A nanobody against a helical face of a nucleotidyl transferase domain

The surface covered by this nanobody was a helical patch of exposed leucine, valine and aromatic side chains, interspersed with charged residues. It belonged to a polymerase nucleotidyl transferase domain-containing protein from Desulfurobacteriaceae. Nothing described here was measured; every structure and every effect on binding was a prediction.

Target sequence: MGTTGKQSYKTAKSLSEIVNLLLKHKEKLRKEYGVKHLKIFGSYARNEQKEDSDLDILVSLSGKIDLLGFVDLKFYLEEITGLPVDLVSDKGMSPFLKPYIEKHIVEVF

Starting nanobody: EVQLAESGGGLVEPGGSLRLSCAASGRSISDIATGWGRQAPGKQRELVATILNDGSILYVDSVKGRFTISRDNAKNTVYLQMNSLKPEDTAVYYCNAYQRPNAYGRLNSWGQGTQVTVSS

The two are predicted to dock like this:
Amino acid sequence: MGTTGKQSYKTAKSLSEIVNLLLKHKEKLRKEYGVKHLKIFGSYARNEQKEDSDLDILVSLSGKIDLLGFVDLKFYLEEITGLPVDLVSDKGMSPFLKPYIEKHIVEVF
Amino acid sequence: EVQLAESGGGLVEPGGSLRLSCAASGRSISDIATGWGRQAPGKQRELVATILNDGSILYVDSVKGRFTISRDNAKNTVYLQMNSLKPEDTAVYYCNAYQRPNAYGRLNSWGQGTQVTVSS
Repeated sequence: MGTTGKQSYKTAKSLSEIVNLLLKHKEKLRKEYGVKHLKIFGSYARNEQKEDSDLDILVSLSGKIDLLGFVDLKFYLEEITGLPVDLVSDKGMSPFLKPYIEKHIVEVF
Repeated sequence: EVQLAESGGGLVEPGGSLRLSCAASGRSISDIATGWGRQAPGKQRELVATILNDGSILYVDSVKGRFTISRDNAKNTVYLQMNSLKPEDTAVYYCNAYQRPNAYGRLNSWGQGTQVTVSS
């Protein structure tokens, strides 16, 4: 009986489900982590995610967040979405890679 | 509840290299984020490199491409390979072990530090 009943649980989360989770925590993200804007890119933005896909998130930050704070933000995003998160800040994004990221982007806030 | 012991610091000329080691005990580093911070004279300590429990690696911009963090889970040891050293890298370097806050508290432990001096 092992595998047949688990296919529905192995389906990747939908983009709209992820957006709703992130919006639910918008105030904490803004106040405690200084997130001004939060965008999704990668496979989730293209609706091509698989069950093992990382959630790719691009943030713009209002304050002086240090590396430890950035790690905290990554972990918080993983907690509220239940997914592995690949977190990129707009200041740390390579200009070479920027056009590829921004081609399929979803603004959450 | 985790003890961290750094070694490998010293005096090096600009452009030189050093490798720092951090032996951890009391807890496995495979379950937590581990990293390296530094405190330059007159400045606050800042984390500059980290390996997360899932293996992800993050650096601050000032060290990207020059520093490489790694770990050996079997030896419970974290390393920092520092290449192309600059005078502004002069600092006391601290090993860090970190676990995100939860209902029971958090882990944010630092070792005693090892001095790195980059001077001609």

Residues were numbered sequentially along each chain, not by an antibody convention. Each variant was built on the best design so far, called the reference, and compared with it. Substitutions were always in the binder.

The first variant had isoleucine in place of Leu58, phenylalanine in place of Tyr59 and glutamate in place of Pro101. In CDR2, Leu58 lay against target Leu67 and Phe70, and Tyr59 grazed Leu67; Pro101, in CDR3, had no steady contact. According to the model, binding was essentially unaffected, and the reference stayed. Ile58 kept both partners, as suited a nonpolar residue of equal size, while the other two made no lasting contact.

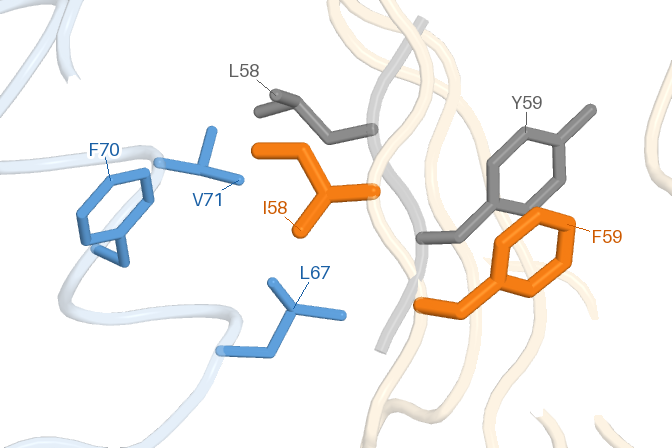
Ile58 and Phe59 near target Leu67, Phe70 and Val71, with old side chains gray, new ones orange and target residues blue. Only one of the repeated predictions is pictured each time, with dashes for its possible hydrogen bonds; a bond that most other predictions lack is treated as absent in the text.

Isoleucine again replaced Leu58, now with asparagine in place of the noncontacting Ser56 and tyrosine in place of Arg100. This CDR3 arginine rested on target Phe75 and Tyr76 and formed a salt bridge with Glu79. The variant was predicted to bind far more weakly. No reliable complex emerged, and since Ile58 had been tolerated, the lost charge pair was a plausible cause.

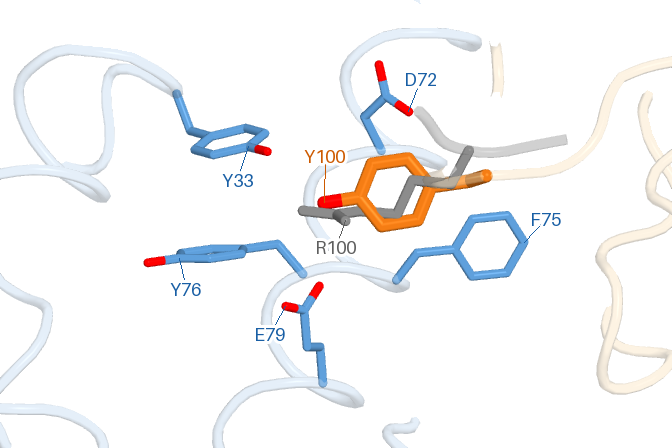
Tyr100, placed on the reference pose, near target Phe75, Tyr76 and Glu79.

Next came tyrosine in place of Asn53, histidine in place of Tyr98 and valine in place of Arg100. Asn53, in CDR2, brushed target Phe75. Tyr98, in CDR3, covered Leu68, Asp72 and Phe75 and hydrogen-bonded to Asp72. The expected result was a large loss of binding, with no dependable pose. Histidine offered less nonpolar surface, and valine could not pair with Glu79; either might have mattered.

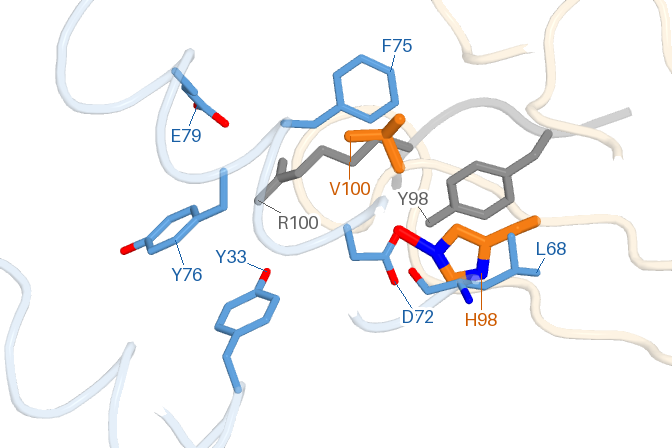
His98 and Val100 near target Leu68, Asp72, Phe75 and Glu79.

Threonine in place of Leu52, a CDR2 residue lying on target Val71, Lys74 and Phe75, was combined with isoleucine in place of Arg100, the partner of Glu79. Predicted recognition was much poorer, and the binder's position was uncertain. Both replacements were shorter and branched near the backbone, so they may have fallen short of the helix.

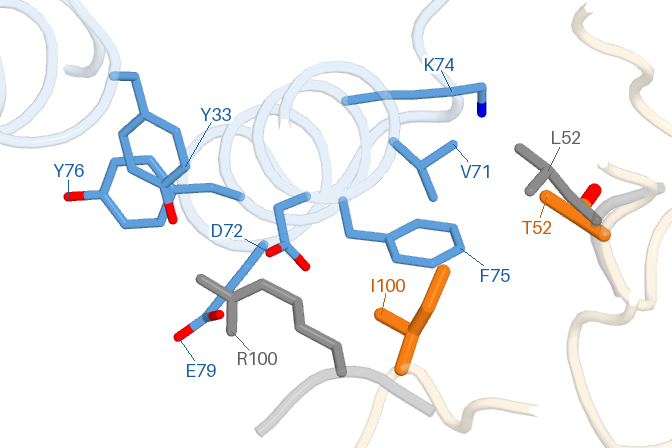
Thr52 and Ile100, placed on the reference pose, near target Val71, Lys74, Phe75 and Glu79.

Another variant put glutamine in place of both Leu52 and Asn53, and arginine in place of Tyr98, three residues that touched target Phe75 to differing degrees. The model indicated greatly diminished binding and gave no convincing complex. Although arginine could in principle pair with Asp72, polar groups at 52 and 98 probably suited the largely nonpolar surface poorly.

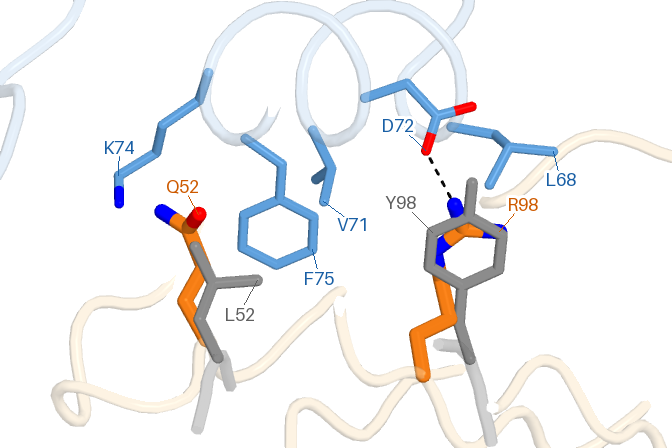
Gln52 and Arg98 near target Leu68, Val71, Asp72 and Phe75.

Methionine was then tried in place of Leu58, beside target Leu67 and Phe70, with phenylalanine in place of Asn108, a CDR3 residue that skimmed Leu68. Computed binding was far weaker than for the reference, and no pose was trustworthy. The earlier contacts did not explain this, since both new residues were nonpolar and had nonpolar neighbours.

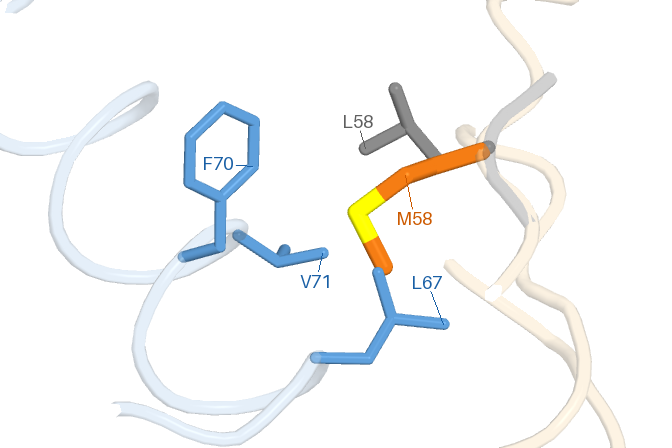
Met58, placed on the reference pose, near target Leu67, Phe70 and Val71.

Three CDR2 substitutions followed: arginine in place of Leu52, valine in place of Asn53 and tyrosine in place of Leu58. The two leucines together covered the target from Leu67 to Phe75. A severe loss of binding was predicted, without a settled pose. Arginine would have brought positive charge close to target Lys74, and tyrosine may have been too bulky.

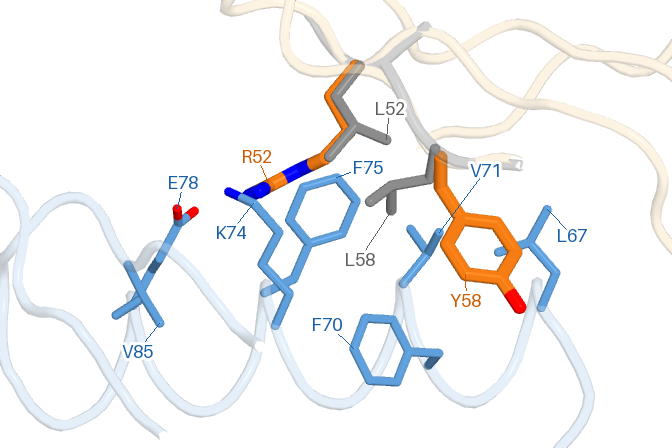
Arg52 and Tyr58, placed on the reference pose, near target Leu67, Phe70, Lys74 and Phe75.

Tyrosine in place of Leu52, over target Val71, Lys74 and Phe75, was accompanied by alanine in place of Ser56 and isoleucine in place of Leu58. Modelled recognition was far poorer, with no credible arrangement. As Ser56 had made no steady contact and Ile58 had been tolerated, suspicion fell on a rigid ring occupying a site that fitted leucine.

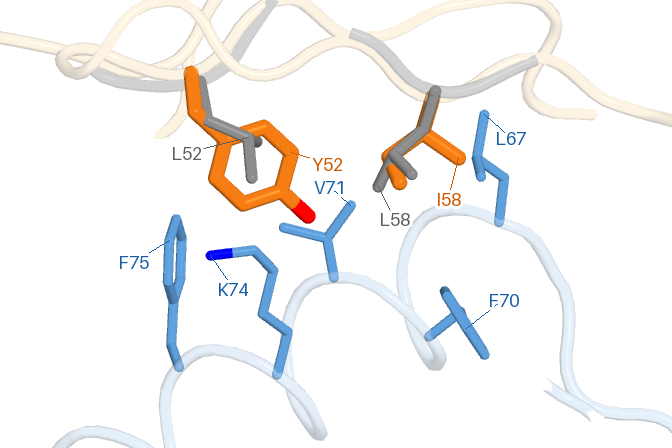
Tyr52 and Ile58, placed on the reference pose, near target Leu67, Phe70, Val71 and Phe75.

In CDR3, valine in place of Tyr98 was combined with leucine in place of Ala103 and serine in place of Gly105. Only Tyr98 had held steady contacts, with target Leu68, Asp72 and Phe75. The model indicated enhanced binding, and this variant became the reference. Val98 touched Val71 and Phe75 but could not hydrogen-bond to Asp72. Leu103 reached target Tyr76, Glu79 and Ile80, while Ser105 stayed clear. Binder Thr50 also met Val71, and Arg100 gained a hydrogen bond to target Tyr33, though it neared the like-charged Lys28. The added nonpolar contact at 103 was a likely, but not isolated, source of the gain.

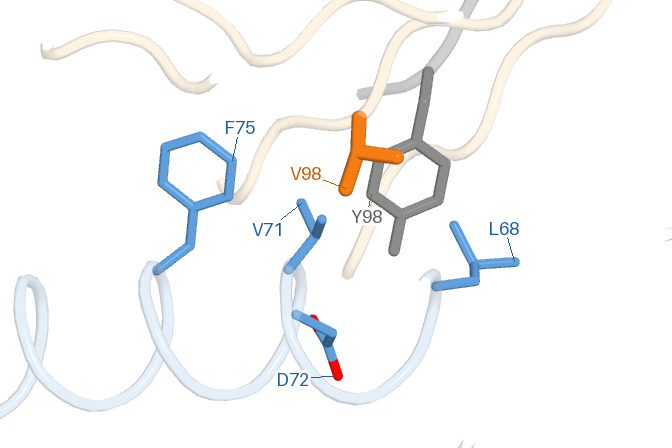
Valine in place of Tyr98, near target Leu68, Val71, Asp72 and Phe75.

Phenylalanine was then put in place of Val98, which touched target Val71 and Phe75, and isoleucine in place of Pro101, which grazed Glu79. The variant was predicted to bind much more tightly and became the reference. Phe98 spanned Leu68, Val71, Asp72 and Phe75, whereas Ile101 had no steady partner, and binder Thr50 and Asn108 lost their contacts. The ring probably filled space that valine had left open, although removing proline might also have reshaped the loop.

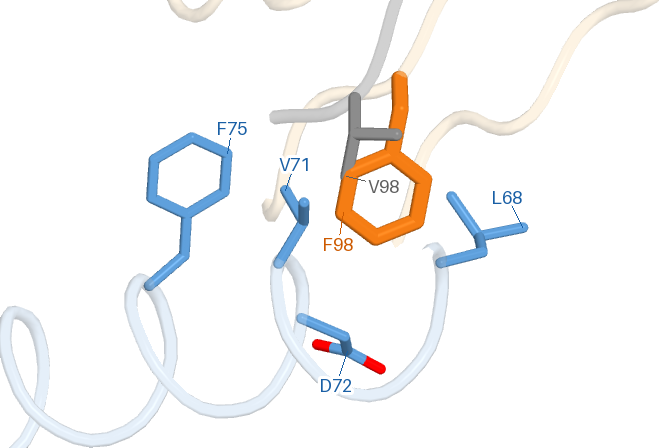
Phenylalanine in place of Val98, near target Leu68, Val71, Asp72 and Phe75.

The next variant had alanine in place of Leu52 and lysine in place of Arg100. Leu52 now lay on target Val71 and Lys74. Arg100 hydrogen-bonded to Tyr33, paired with Asp72 and rested against Phe75, Tyr76 and Glu79. The predicted result was a large loss of binding, with no reliable pose. Alanine gave up most of leucine's surface, and lysine kept the charge but lacked arginine's flat, multiply hydrogen-bonding guanidinium group.

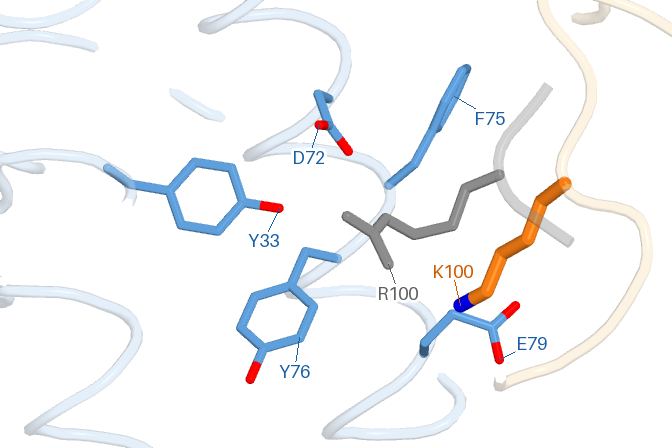
Lys100, placed on the reference pose, near target Tyr33, Asp72, Phe75 and Tyr76.

Tryptophan in place of Asn53, at the edge of target Phe75, was paired with tyrosine in place of Arg100, the partner of Tyr33 and Asp72. Computed recognition was much poorer, and the complex was ill defined. Tyrosine could not preserve the salt bridge, and tryptophan may have crowded the edge.

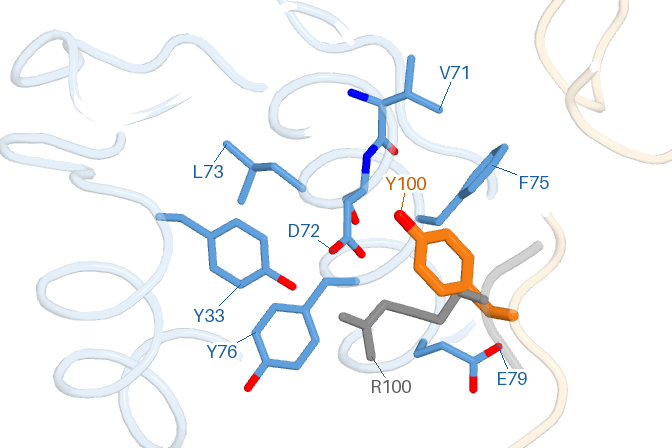
Tyr100, placed on the reference pose, near target Tyr33, Asp72, Phe75 and Tyr76.

Threonine in place of binder Ala33 came with lysine in place of Arg100 and leucine in place of Arg106. Ala33, in CDR1, touched target Phe75, and both CDR3 arginines bonded to target Tyr33 and Asp72. The model pointed to sharply diminished binding and could not place the binder with confidence. Dismantling this shared polar network was a reasonable explanation.

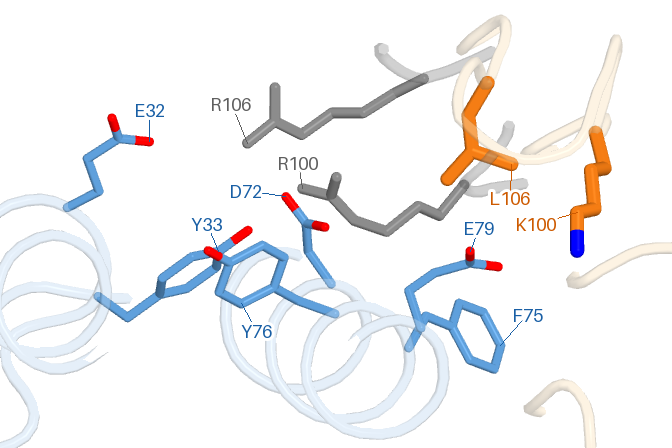
Lys100 and Leu106, placed on the reference pose, near target Tyr33, Asp72 and Phe75.

Isoleucine in place of Arg100 and asparagine in place of Arg106 altered the same partners of target Tyr33 and Asp72, alongside lysine in place of Asn102, which brushed Glu79. Binding was predicted to be far weaker, with no dependable pose. A lysine near Glu79 apparently could not compensate for two missing salt bridges to Asp72.

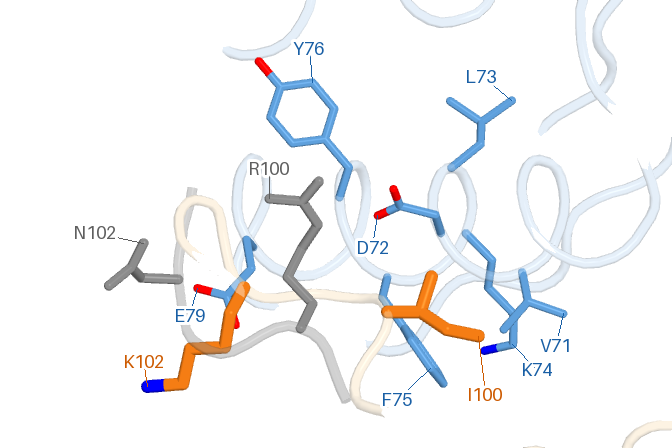
Ile100 and Lys102, placed on the reference pose, near target Asp72, Tyr76 and Glu79.

Tyrosine in place of Phe98 and alanine in place of Leu103 restored two starting residues. Phe98 covered target Leu68, Val71, Asp72 and Phe75; Leu103 lay on Tyr76, Glu79 and Ile80, with a backbone hydrogen bond to Lys28. A large loss of binding was expected. Tyr98 kept all four partners and added a hydrogen bond to Asp72, but Ala103 merely grazed Glu79. New salt bridges, from binder Asp54 to Lys74 and Arg100 to Glu79, came as both arginines lost some packing. The missing leucine seemed the likelier cause, though a cost from the hydroxyl was not excluded.

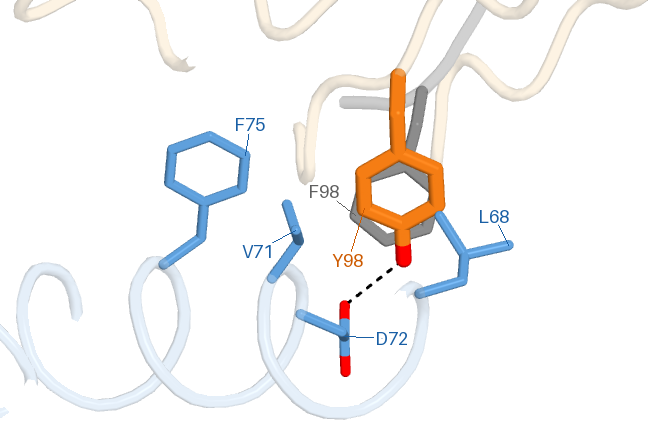
Tyrosine in place of Phe98, near target Leu68, Val71, Asp72 and Phe75.

Leucine in place of Phe98, with its four partners, was combined with phenylalanine in place of Arg106, which bonded to target Tyr33 and Asp72. Predicted recognition was poorer. Leu98 reached only Leu68 and Val71. Phe106 lay against Asp72 and Phe75, and binder Thr50 regained Leu67, but these contacts apparently did not repay the lost ring at 98 and polar bonds at 106.

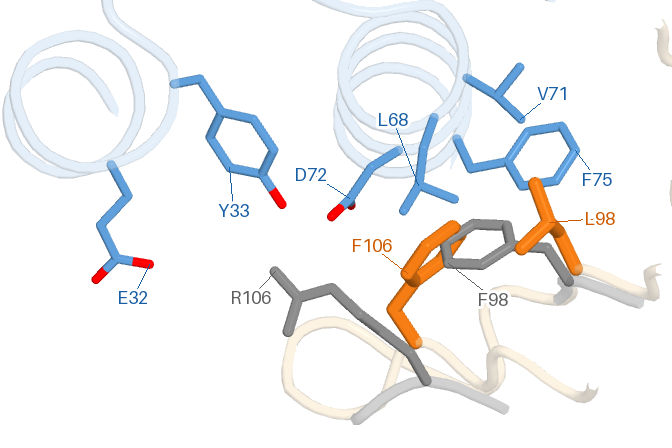
Leu98 and Phe106 near target Tyr33, Leu68, Val71, Asp72 and Phe75.

The best design overall was therefore the tenth variant, with a confidently modelled interface and far better predicted binding than the start. It carried phenylalanine in place of Tyr98, isoleucine in place of Pro101, leucine in place of Ala103 and serine in place of Gly105.

Final nanobody: EVQLAESGGGLVEPGGSLRLSCAASGRSISDIATGWGRQAPGKQRELVATILNDGSILYVDSVKGRFTISRDNAKNTVYLQMNSLKPEDTAVYYCNAFQRINLYSRLNSWGQGTQVTVSS

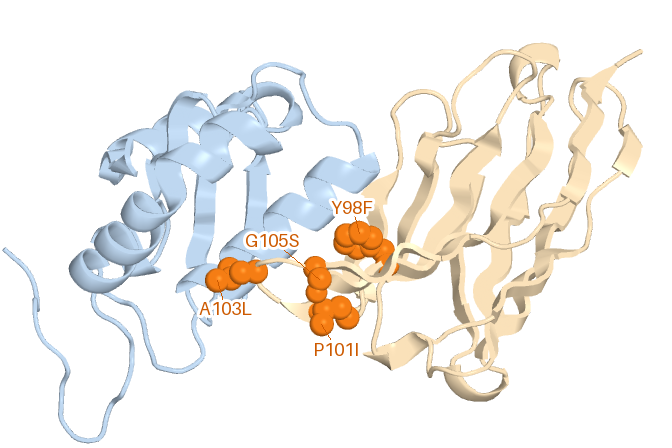
The final complex, with the target pale blue, the binder pale orange and side chains differing from the start as orange spheres.

The predictions favored nonpolar cover along the target helix: framework Leu47 and Val60 with leucine or isoleucine at 58 around target Leu67, Leu52 over Val71 and Lys74, and binder Ala33 against Phe75. In CDR3 they favored phenylalanine at 98 between target Leu68 and Phe75, leucine at 103 reaching Tyr76 and Ile80, and arginines at 100 and 106 engaging Tyr33 and Asp72. They argued against shrinking 103, placing histidine or arginine at 98, or replacing Leu52 or either arginine, even with lysine at 100. Because substitutions always came in groups, these preferences remained inferences.